The target is a PemK-like, MazF-like toxin of a type II toxin-antitoxin system from Alkalibacterium: MHGSKMMNKTISPNDVVGLYVSYLDGTGGKRRPVLILKTYKEELSFFRLTSQYESKSSKIRKQYYPIKHWKEAGLKKPSWIDVGSVLKVNRTHLDSVTKIGALDTDDIDGLAQFIKKIDYHK

The starting binder is an antibody Fv: VH: QVQLLESGGKLVKPGGSLRLSCAASGFPIEDYYMIWIRQAPGKGLEWISYIRPFFDNPIYADSLMGRFTISRDNAKNSLYLQMNSLRTEDTAVYYCARIEKYISPKTGGPVTIIHWGQGTLVTVSS VL: DIVMTQSPLSLPVTPGEPASISCRSSQSLVDDDGYNLLEWYLQKPGQSPQLLIYLASNRFSGVPDRFSGSGSGTDFTLKISRVEAEDAGVYYCMQSLEYPLTFGGGTKVEIK

The predicted pose of the binder on its target:
């Protein structure tokens, strides 16, 4: 298959990816794990991940889905999905996008159920 | 080009109902927070309701006593505002708008509310 | 709800002179990442609002550099270094830290 499709890093819904962004002052950068919801042209839509659950208020923690199989998703420690906001980024403004892994079926279903239960109107 | 076009605004008697529509073009409406904002004559802007992207039945009843309901039809690429039990103070120009919530770890990305419709006038009067 | 208070309500300005608009929030608009979730919009006569400034201080694409935003926490300022006739309209600040999204009452800039 030479000249054919290389196995390249295609980013798909439910992928866990690392976004790398240099600081504005040029002193380095920050890598942030996210859960991809959709790609459209150069835009990535995503939820942020966090491992800092215990330090958040109870109101904020209501919006954090605990990833059941975080190790299988390629994460190094217990992590939560912040479903409070869907965020976007133009990937041309990122230094890199690196695939870490993907949610398994149990977490895909669990996340969908979790979002269904969130009650913004009460 | 991204465009939003509201329609359905008209004169309605108090106690009546009205459904506003917002036709979107140039983007898939399900990918964005979509919002209704109103402006009474000579007054400022007032947020009414929003619907979040991607998720099944993400319907928010705006809390004006539960009288308004936002909804989305992805196949028609359209946003709706169902208004019930209308009152004279609901008289306003109603805008639909697209909200973008960008993470900005670096400059260069536009964020927040960029695209607004032209507005549709609802008049509630006897 | 987060209350947004603008001043002044009306601001007559001579062309070429500076203008300054204040916006104060009832609570801090700083999110967990340190961003100030405060935007500025201009509504020109007969038009829909348009974005000028996002995240307190970033000019939106195509906005002239005579517009600048500053401030943090609860106190924010929009400045126009040299007002032009096309800058006439009503300016609104908006917080996006939490729902409901809330706007200031508006500042009407009039060219004298």
């Amino acid at each position: 298959m030479h000249g054919s499709k290389m196995m390249n890093k295609t980013i798909s819904p439910n992928d866990v990816v690392g976004l790398y962004v240099s600081y504005l002052d040029g002193t380095g950068g920050k890598r942030r794990p996210v859960l991809i919801l959709k790609t459209y042209k150069e835009e990535l839509s995503f939820f942020r991940l966090t491992s800092q659950y215990e330090s958040k208020s109870s109101k904020i923690r209501k919006q954090y889905y605990p990833i059941k199989h975080w190790k299988e998703a390629g994460l190094k420690k217990p992590s939560w999905i912040d479903v409070g906001s869907v965020l976007k980024v133009n990937r041309t403004h990122l230094d890199s996008v690196t695939k870490i892994g993907a949610l398994d079926t149990d977490d895909i279903d669990g996340l969908a159920q979790f979002i269904k239960k969130i009650d913004y109107h009460k | 080009q991204v465009q939003l076009l509201e329609s359905g605004g008209k004169l309605v008697k108090p106690g009546g109902s009205l459904r506003l529509s917002c036709a979107a073009s140039g983007f898939p409406i399900e990918d964005y927070y979509m919002i209704w904002i109103r402006q009474a004559p000579g007054k400022g802007l007032e947020w009414i309701s929003y619907i979040r992207p991607f998720f099944d039945n993400p319907i928010y009843a705006d809390s004006l006593m539960g009288r308004f309901t936002i909804s989305r039809d992805n196949a028609k690429n359209s946003l709706y505002l169902q208004m019930n039990s209308l009152r004279t103070e609901d008289t306003a120009v109603y805008y639909c708008a697209r909200i973008e919530k960008y993470i900005s770890p670096k400059t260069g990305g536009p964020v927040t509310i960029i695209h607004w419709g032209q507005g549709t006038l609802v008049t509630v009067s006897s | 709800d987060i209350v947004m208070t603008q001043s002044p309500l009306s601001l007559p300005v001579t062309p070429g002179e500076p203008a300054s608009i204040s916006c104060r929030s009832s609570q801090s608009l700083v999110d967990d990442d340190g961003y100030n979730l405060l935007e500025w919009y201009l509504q020109k006569p007969g038009q829909s609002p348009q974005l000028l400034i996002y995240l307190a201080s970033n000019r939106f694409s195509g906005v002239p550099d005579r517009f600048s935003g500053s401030g943090s926490g609860t106190d924010f300022t929009l400045k126009i270094s040299r007002v032009e006739a096309e800058d006439a309209g009503v300016y609104y600040c908006m917080q996006s830290l939490e729902y409901p999204l809330t706007f200031g009452g508006g500042t009407k800039v009039e060219i004298k």

The site centres on the target stretch from Ser85 to Val89. CDR-H3 pairs with the backbone of Lys88, while CDR-H1 and CDR-H2 cover Val86. Around this stretch lie hydrophobic residues (Leu37, Phe46, Phe47, Ile115) and the charged Lys38 and Glu43, and CDR-L1 meets a basic patch of Arg32, Arg48 and Lys56.

Binder residues carry H: or L: for the heavy or light chain, target residues have no prefix, and numbering is sequential along each chain. All structures and binding effects described here are computed, not measured.

## Variant 1

Problem: What does H:Glu30Arg + L:Asp33Glu + L:Leu37Lys do to the starting design?

Solution: Predicted binding is stronger, and this becomes the running best. L:Asp33 forms salt bridges with Arg32 and Arg48, whereas the longer glutamate keeps only Arg32. H:Glu30 grazes Lys38, but its replacement has no stable partner, nor does either residue at L:37. The pose shifts, and the contacts do not explain the gain or single out an edit.

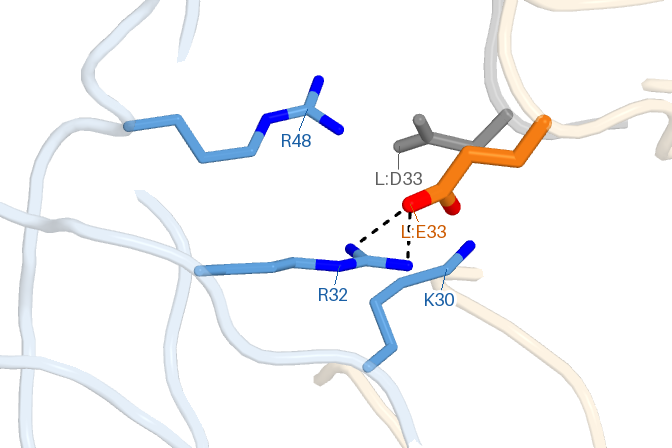
L:Asp33Glu is shown with the old side chain in gray, the new one in orange, and target residues Lys30, Arg32 and Arg48 in blue. Dashes in these pictures mark polar contacts in a single prediction; some don't hold up in repeat predictions, and the text doesn't count them.

## Variant 2

Problem: How does H:Ile103Leu + L:Tyr99Thr compare with the running best?

Solution: The pair is predicted to boost binding and is carried forward. Leucine keeps isoleucine's packing against Phe46 and Val89 and its backbone hydrogen bond with Lys88, but gives up Leu87. Neither residue at L:99 touches the target consistently, so the source of the gain is unclear.

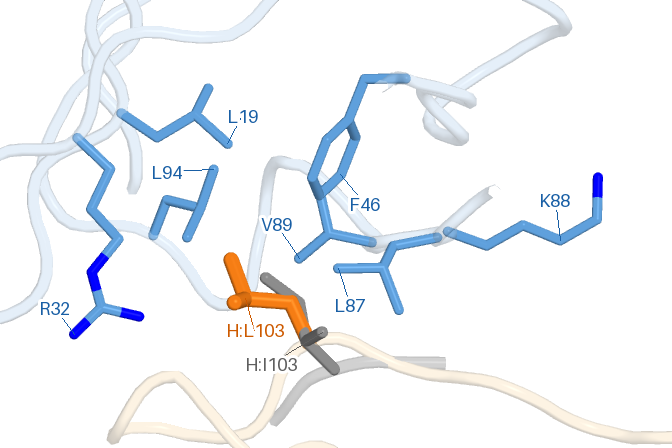
H:Ile103Leu is shown among Phe46, Leu87, Lys88 and Val89.

## Variant 3

Problem: What follows from lengthening an acidic side chain with H:Asp31Glu?

Solution: Predicted affinity decreases, so aspartate stays. Both acids form a salt bridge with Lys38 and a backbone hydrogen bond to Lys88, but glutamate also brings its charge close to Glu43. That repulsion may account for the decline, along with H:Phe54 losing its contact with Leu37.

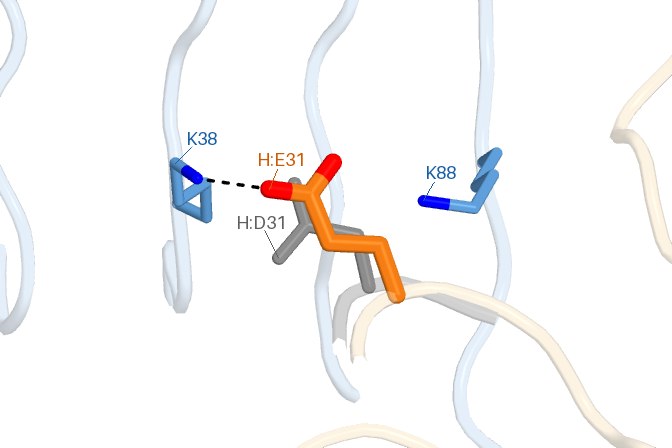
H:Asp31Glu is shown beside Lys38 and Lys88.

## Variant 4

Problem: What is the effect of H:Tyr102Asp in CDR-H3?

Solution: Predicted binding is much weaker, and the edit is dropped. In this comparison both residues merely brush Lys88, so the contacts do not explain the loss. The tyrosine hydrogen-bonds to Glu43 in the starting design, which suggests a neighbourhood poorly suited to a small acid.

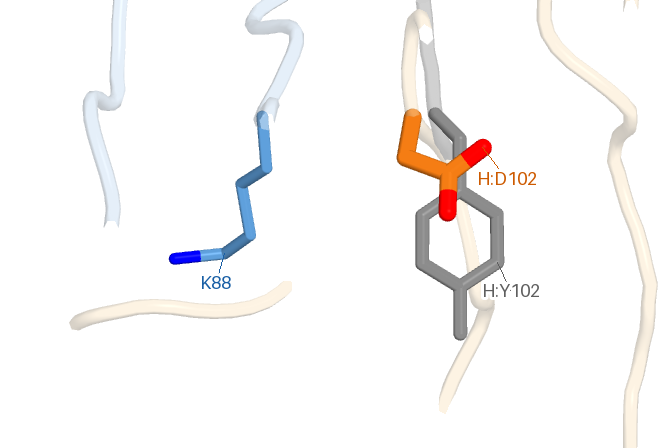
H:Tyr102Asp is shown next to Lys88.

## Variant 5

Problem: H:Tyr33Phe removes a hydroxyl from CDR-H1. How does the design fare?

Solution: The edit is predicted to diminish binding and is not kept. The ring still rests against Val86, but it can no longer hydrogen-bond to that residue's backbone. The bond from H:Lys101 to Ser85 also disappears. A new salt bridge between L:Glu98 and Lys59 apparently cannot make up for these central polar contacts.

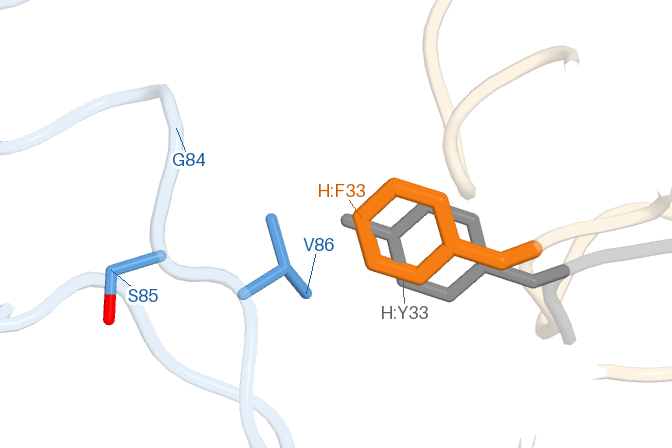
H:Tyr33Phe is shown with Gly84, Ser85 and Val86.

## Variant 6

Problem: H:Arg52Phe trades a charge for a ring in CDR-H2. What happens?

Solution: Predicted affinity increases, giving a new running best. Arginine hydrogen-bonds to the backbone of Val83, whereas phenylalanine lies against Gly84 and Tyr120. H:Asn57 gains contact with Tyr120 too. Glycine leaves room for a flat ring to approach the backbone, and the added packing probably outweighs the lost hydrogen bond.

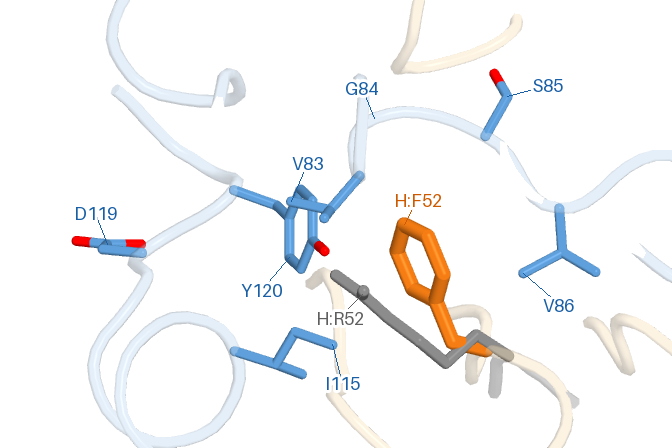
H:Arg52Phe is shown with target residues including Val83, Gly84 and Tyr120.

## Variant 7

Problem: How does the design respond to H:Phe55Ile + H:Asn57Asp?

Solution: The variant is far inferior by the score and is set aside. In the running best, H:Phe55 nestles against Phe47 and Ile115, while H:Asn57 bonds to the Ile115 backbone and touches Tyr120. The variant docks differently, with isoleucine against Leu37, Lys38 and Val86, and aspartate bridging to Lys38 and Lys88 near the like-charged Glu43. Losing the original anchorage is a plausible cause, though neither edit is tested alone.

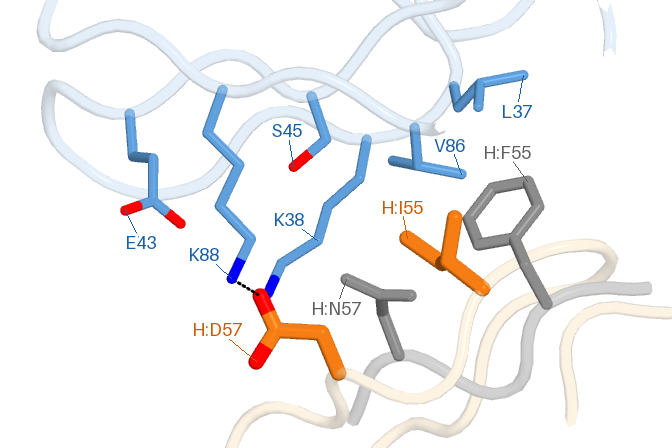
H:Phe55Ile + H:Asn57Asp is shown near Leu37, Lys38, Glu43, Val86 and Lys88, with the old binder laid onto the new pose.

## Variant 8

Problem: What comes of H:Asp31Glu + H:Tyr102His + L:Asp32Leu?

Solution: Predicted affinity decreases sharply, and the running best stands. The variant cannot be placed reliably, so its contacts are unknown. The edits alter the Lys38 salt-bridge partner, replace a tyrosine that bonds to Glu43, and remove the charge that pairs with Lys56. H:Asp31Glu is already unfavourable alone, but the other edits' shares cannot be separated.

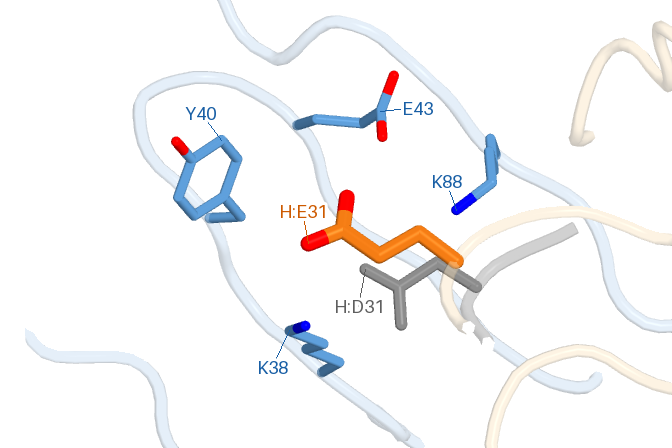
H:Asp31Glu is shown near Lys38, Tyr40, Glu43 and Lys88, with the variant laid onto the earlier design's pose.

## Variant 9

Problem: H:Asp31Ala + H:Tyr32Asp moves an acid one position along. What is the result?

Solution: Predicted binding is weaker, so neither edit is retained. Alanine gives up the Lys38 salt bridge and only skims Lys88. At H:32, packing against Lys88 becomes a salt bridge, and H:Glu100 pairs with that lysine too. However, H:Arg98 now sits near the same positive charge, and the contacts of H:Phe52 with Gly84, H:Phe54 with Leu37 and the H:Tyr102 hydroxyl with Glu43 vanish. The new ion pairs seem not to repay these costs.

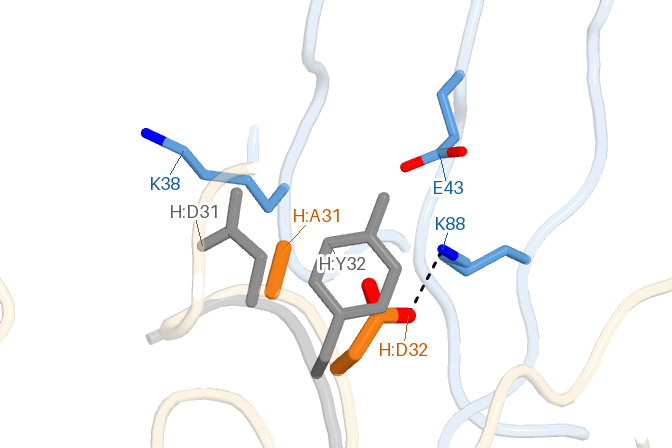
H:Asp31Ala + H:Tyr32Asp is shown with Lys38, Glu43 and Lys88.

## Variant 10

Problem: What does the larger side chain of H:Leu103Phe do?

Solution: Predicted affinity is essentially unchanged, and leucine stays. Phenylalanine preserves the packing against Arg32, Phe46 and Val89 and the backbone bond with Lys88, and also reaches Leu94. This largely hydrophobic patch appears to accept extra bulk without rewarding it.

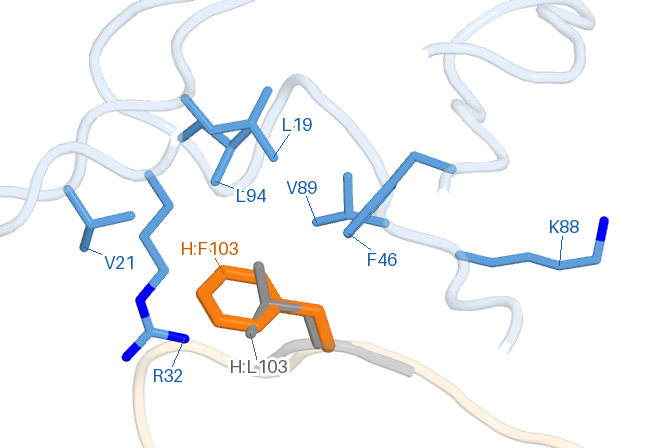
H:Leu103Phe is shown among Arg32, Phe46, Val89 and Leu94.

## Variant 11

Problem: Where does H:Tyr33Ala + H:Phe54Val + H:Ile59Leu leave the design?

Solution: The combination is predicted to diminish binding greatly and is discarded. No dependable pose emerges. Beforehand, H:Tyr33 grips Val86, H:Phe54 spans Leu37, Lys38, Ser45 and Val86, and H:Ile59 touches Tyr120. Shrinking both aromatic residues probably leaves Val86 poorly covered, although no single edit can be blamed.

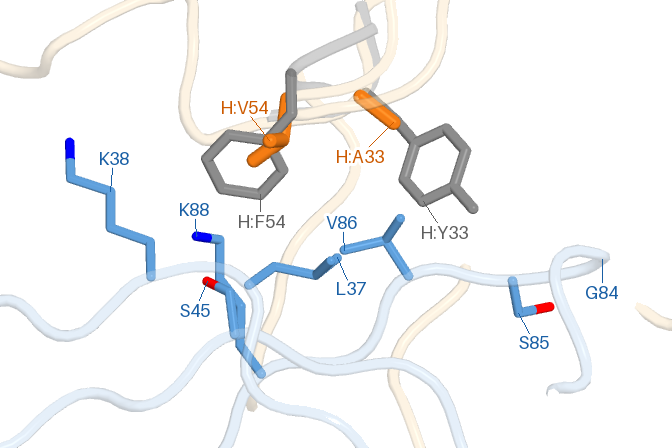
H:Tyr33Ala and H:Phe54Val are shown near Leu37, Lys38, Ser45 and Val86, with the variant laid onto the earlier design's pose.

## Variant 12

Problem: What happens with L:Glu98Ile in CDR-L3?

Solution: Predicted binding is far weaker, so glutamate remains. It has no lasting target contact, and isoleucine only grazes Asp25. Yet the pose shifts and H:Leu103 loses Val89. The local contacts explain little, which points to an indirect effect on how the antibody sits.

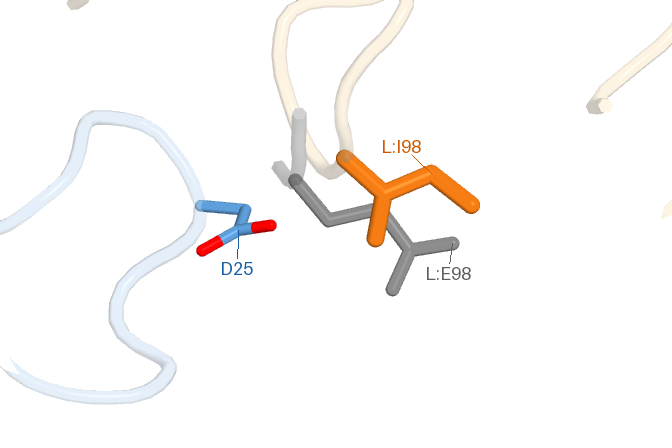
L:Glu98Ile is shown beside Asp25, with the old binder laid onto the new pose.

## Variant 13

Problem: H:Leu103Ile restores the starting residue. How does it compare?

Solution: The two designs are about level by the score, and leucine is kept. Isoleucine exchanges contact with Arg32 for Leu87, while retaining Phe46, Val89 and the Lys88 backbone bond. This hints that L:Tyr99Thr contributes to the gain in variant 2, though the background now differs at H:52.

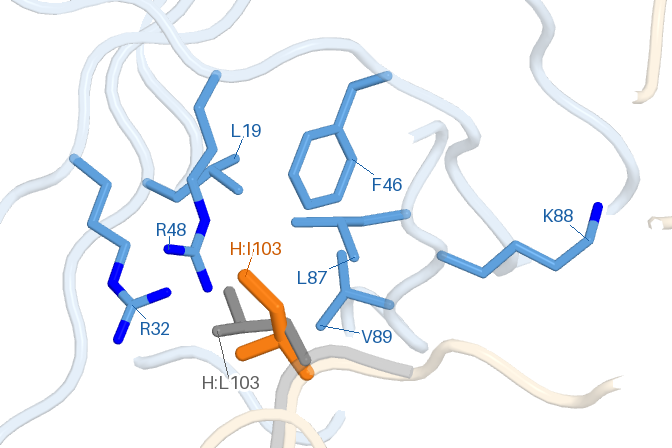
H:Leu103Ile is shown among Arg32, Phe46, Leu87 and Val89.

## Variant 14

Problem: What is the outcome of H:Tyr33Phe + H:Lys101Arg + H:Tyr102Leu?

Solution: Predicted affinity decreases steeply, and none of the edits is adopted. The modelled placement is too uncertain to read. The edits remove the hydroxyls that bond to the Val86 backbone and Glu43, and replace a lysine that bonds to Ser85, lies along Leu87 and pairs with the Lys88 backbone. Disturbing this central network likely matters, but only H:Tyr33Phe has been tested separately.

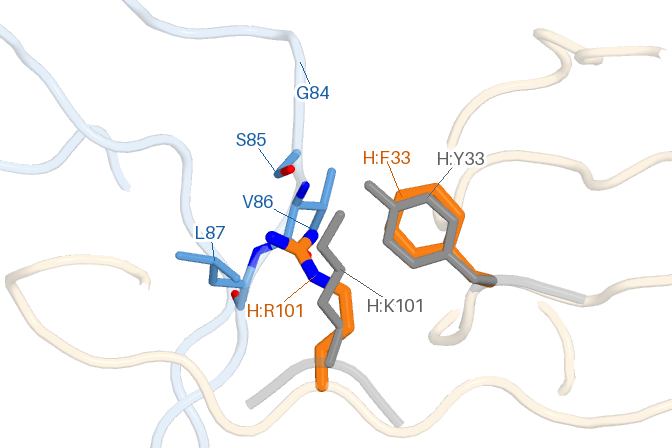
H:Tyr33Phe and H:Lys101Arg are shown along Gly84 to Leu87, with the variant laid onto the earlier design's pose.

## Variant 15

Problem: How does H:Tyr33Val + L:Asp32Trp fare?

Solution: It is markedly inferior by the score, leaving the running best in place. There is no trustworthy pose to inspect. Valine lacks the reach and hydroxyl that tyrosine uses at Val86, and tryptophan cannot reproduce the salt bridge with Lys56. Either loss, or both, could be responsible.

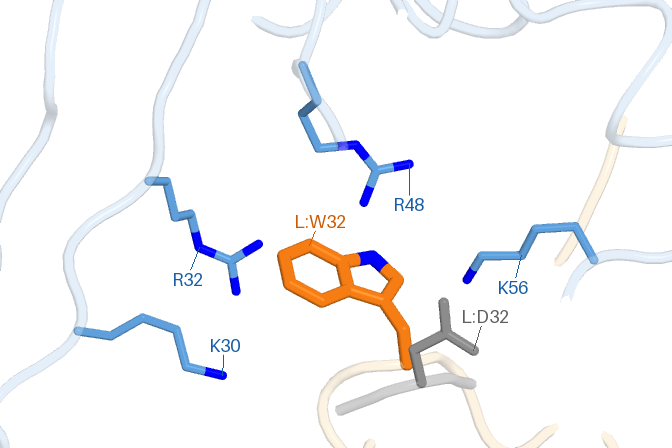
L:Asp32Trp is shown near Lys30, Arg32, Arg48 and Lys56, with the variant laid onto the earlier design's pose.

## Variant 16

Problem: What do the acidic edits H:Phe54Glu + L:Glu33Asp + L:Thr99Asp do?

Solution: Together they are predicted to diminish binding and are not carried forward. At H:54, broad packing across Leu37, Lys38, Ser45 and Val86 gives way to a salt bridge with Lys38. Either acid at L:33 pairs with Lys30 and Arg32, and L:Asp99 gains only faint contact with Lys59 and Gly84. H:Lys101 also loses Leu87. Reduced packing is a likely cause, though the edits are not isolated.

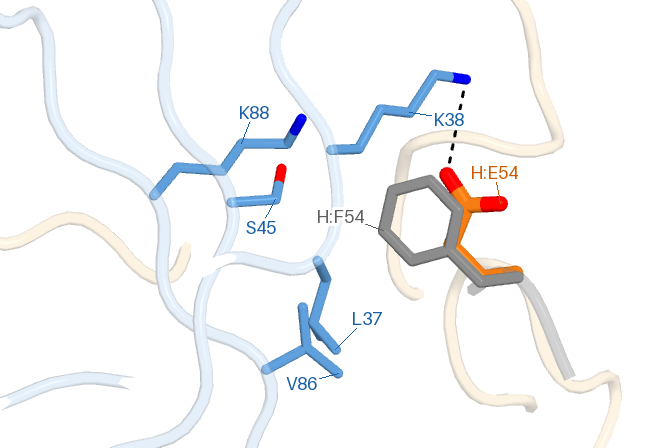
H:Phe54Glu is shown with Leu37, Lys38, Ser45, Val86 and Lys88.

## Variant 17

Problem: What results from H:Phe52Ser + H:Phe54Trp + H:Phe55Pro?

Solution: Predicted binding is much weaker, and the edits are rejected. No pose can be assigned with confidence. The original phenylalanines cover a surface that includes Gly84, Tyr120, Leu37, Val86, Phe47 and Ile115. Serine removes a ring, tryptophan may crowd its neighbours, and proline may distort the loop, but their separate effects are unknown.

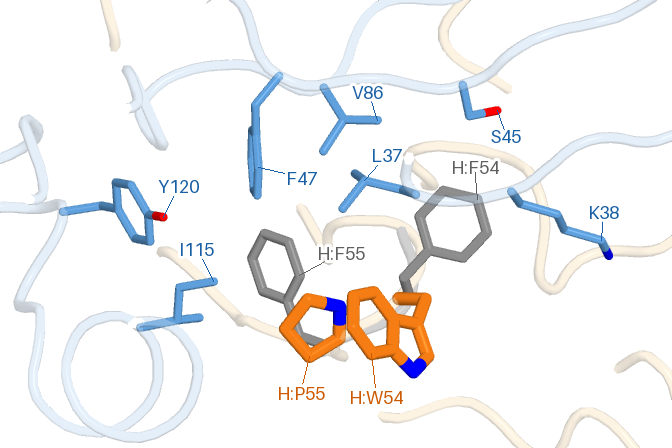
H:Phe54Trp and H:Phe55Pro are shown near Leu37, Phe47, Val86 and Ile115, with the variant laid onto the earlier design's pose.

## The final design

The overall best is variant 6: VH: QVQLLESGGKLVKPGGSLRLSCAASGFPIRDYYMIWIRQAPGKGLEWISYIFPFFDNPIYADSLMGRFTISRDNAKNSLYLQMNSLRTEDTAVYYCARIEKYLSPKTGGPVTIIHWGQGTLVTVSS VL: DIVMTQSPLSLPVTPGEPASISCRSSQSLVDDEGYNKLEWYLQKPGQSPQLLIYLASNRFSGVPDRFSGSGSGTDFTLKISRVEAEDAGVYYCMQSLETPLTFGGGTKVEIK

It carries H:Glu30Arg + H:Arg52Phe + H:Ile103Leu + L:Asp33Glu + L:Leu37Lys + L:Tyr99Thr. Its predicted binding is far stronger than that of the starting design, and its interface is modelled with confidence.

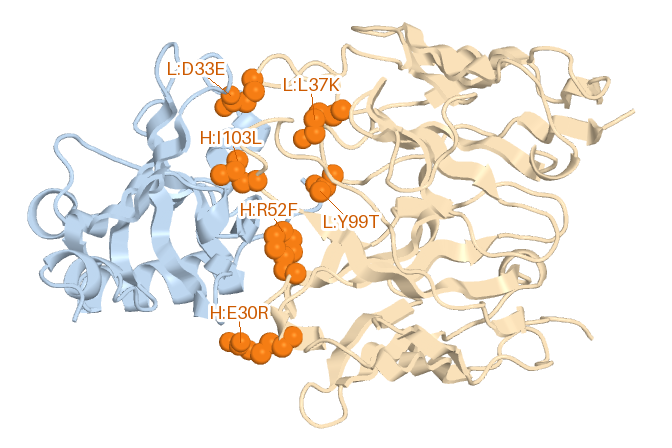
The whole final complex is shown with the target in pale blue, the binder in pale orange, and side chains that differ from the start as orange spheres.

## What this target wants

The predictions favor an aromatic CDR-H2, with H:Phe52 against Gly84 and Tyr120, H:Phe54 over Leu37 and Val86, and H:Phe55 against Phe47 and Ile115. The evidence is cleanest for H:52, since the others change only in combinations.

At the centre, they favor tyrosine at H:33 for its bond to the Val86 backbone, a short acid at H:31 facing Lys38, and tyrosine at H:102 beside Glu43. H:Lys101 and H:Leu103 pair with the Lys88 backbone, and leucine, isoleucine and phenylalanine serve about equally at H:103. The best design also keeps acids at L:32 and L:33, opposite Lys56, Lys30 and Arg32.

The predictions argue against trading aromatic packing for salt bridges, bringing acids close to Glu43, and removing the H:Tyr33 hydroxyl. They also favor keeping L:Glu98, a reminder that a residue without a stable target contact is not necessarily free to change.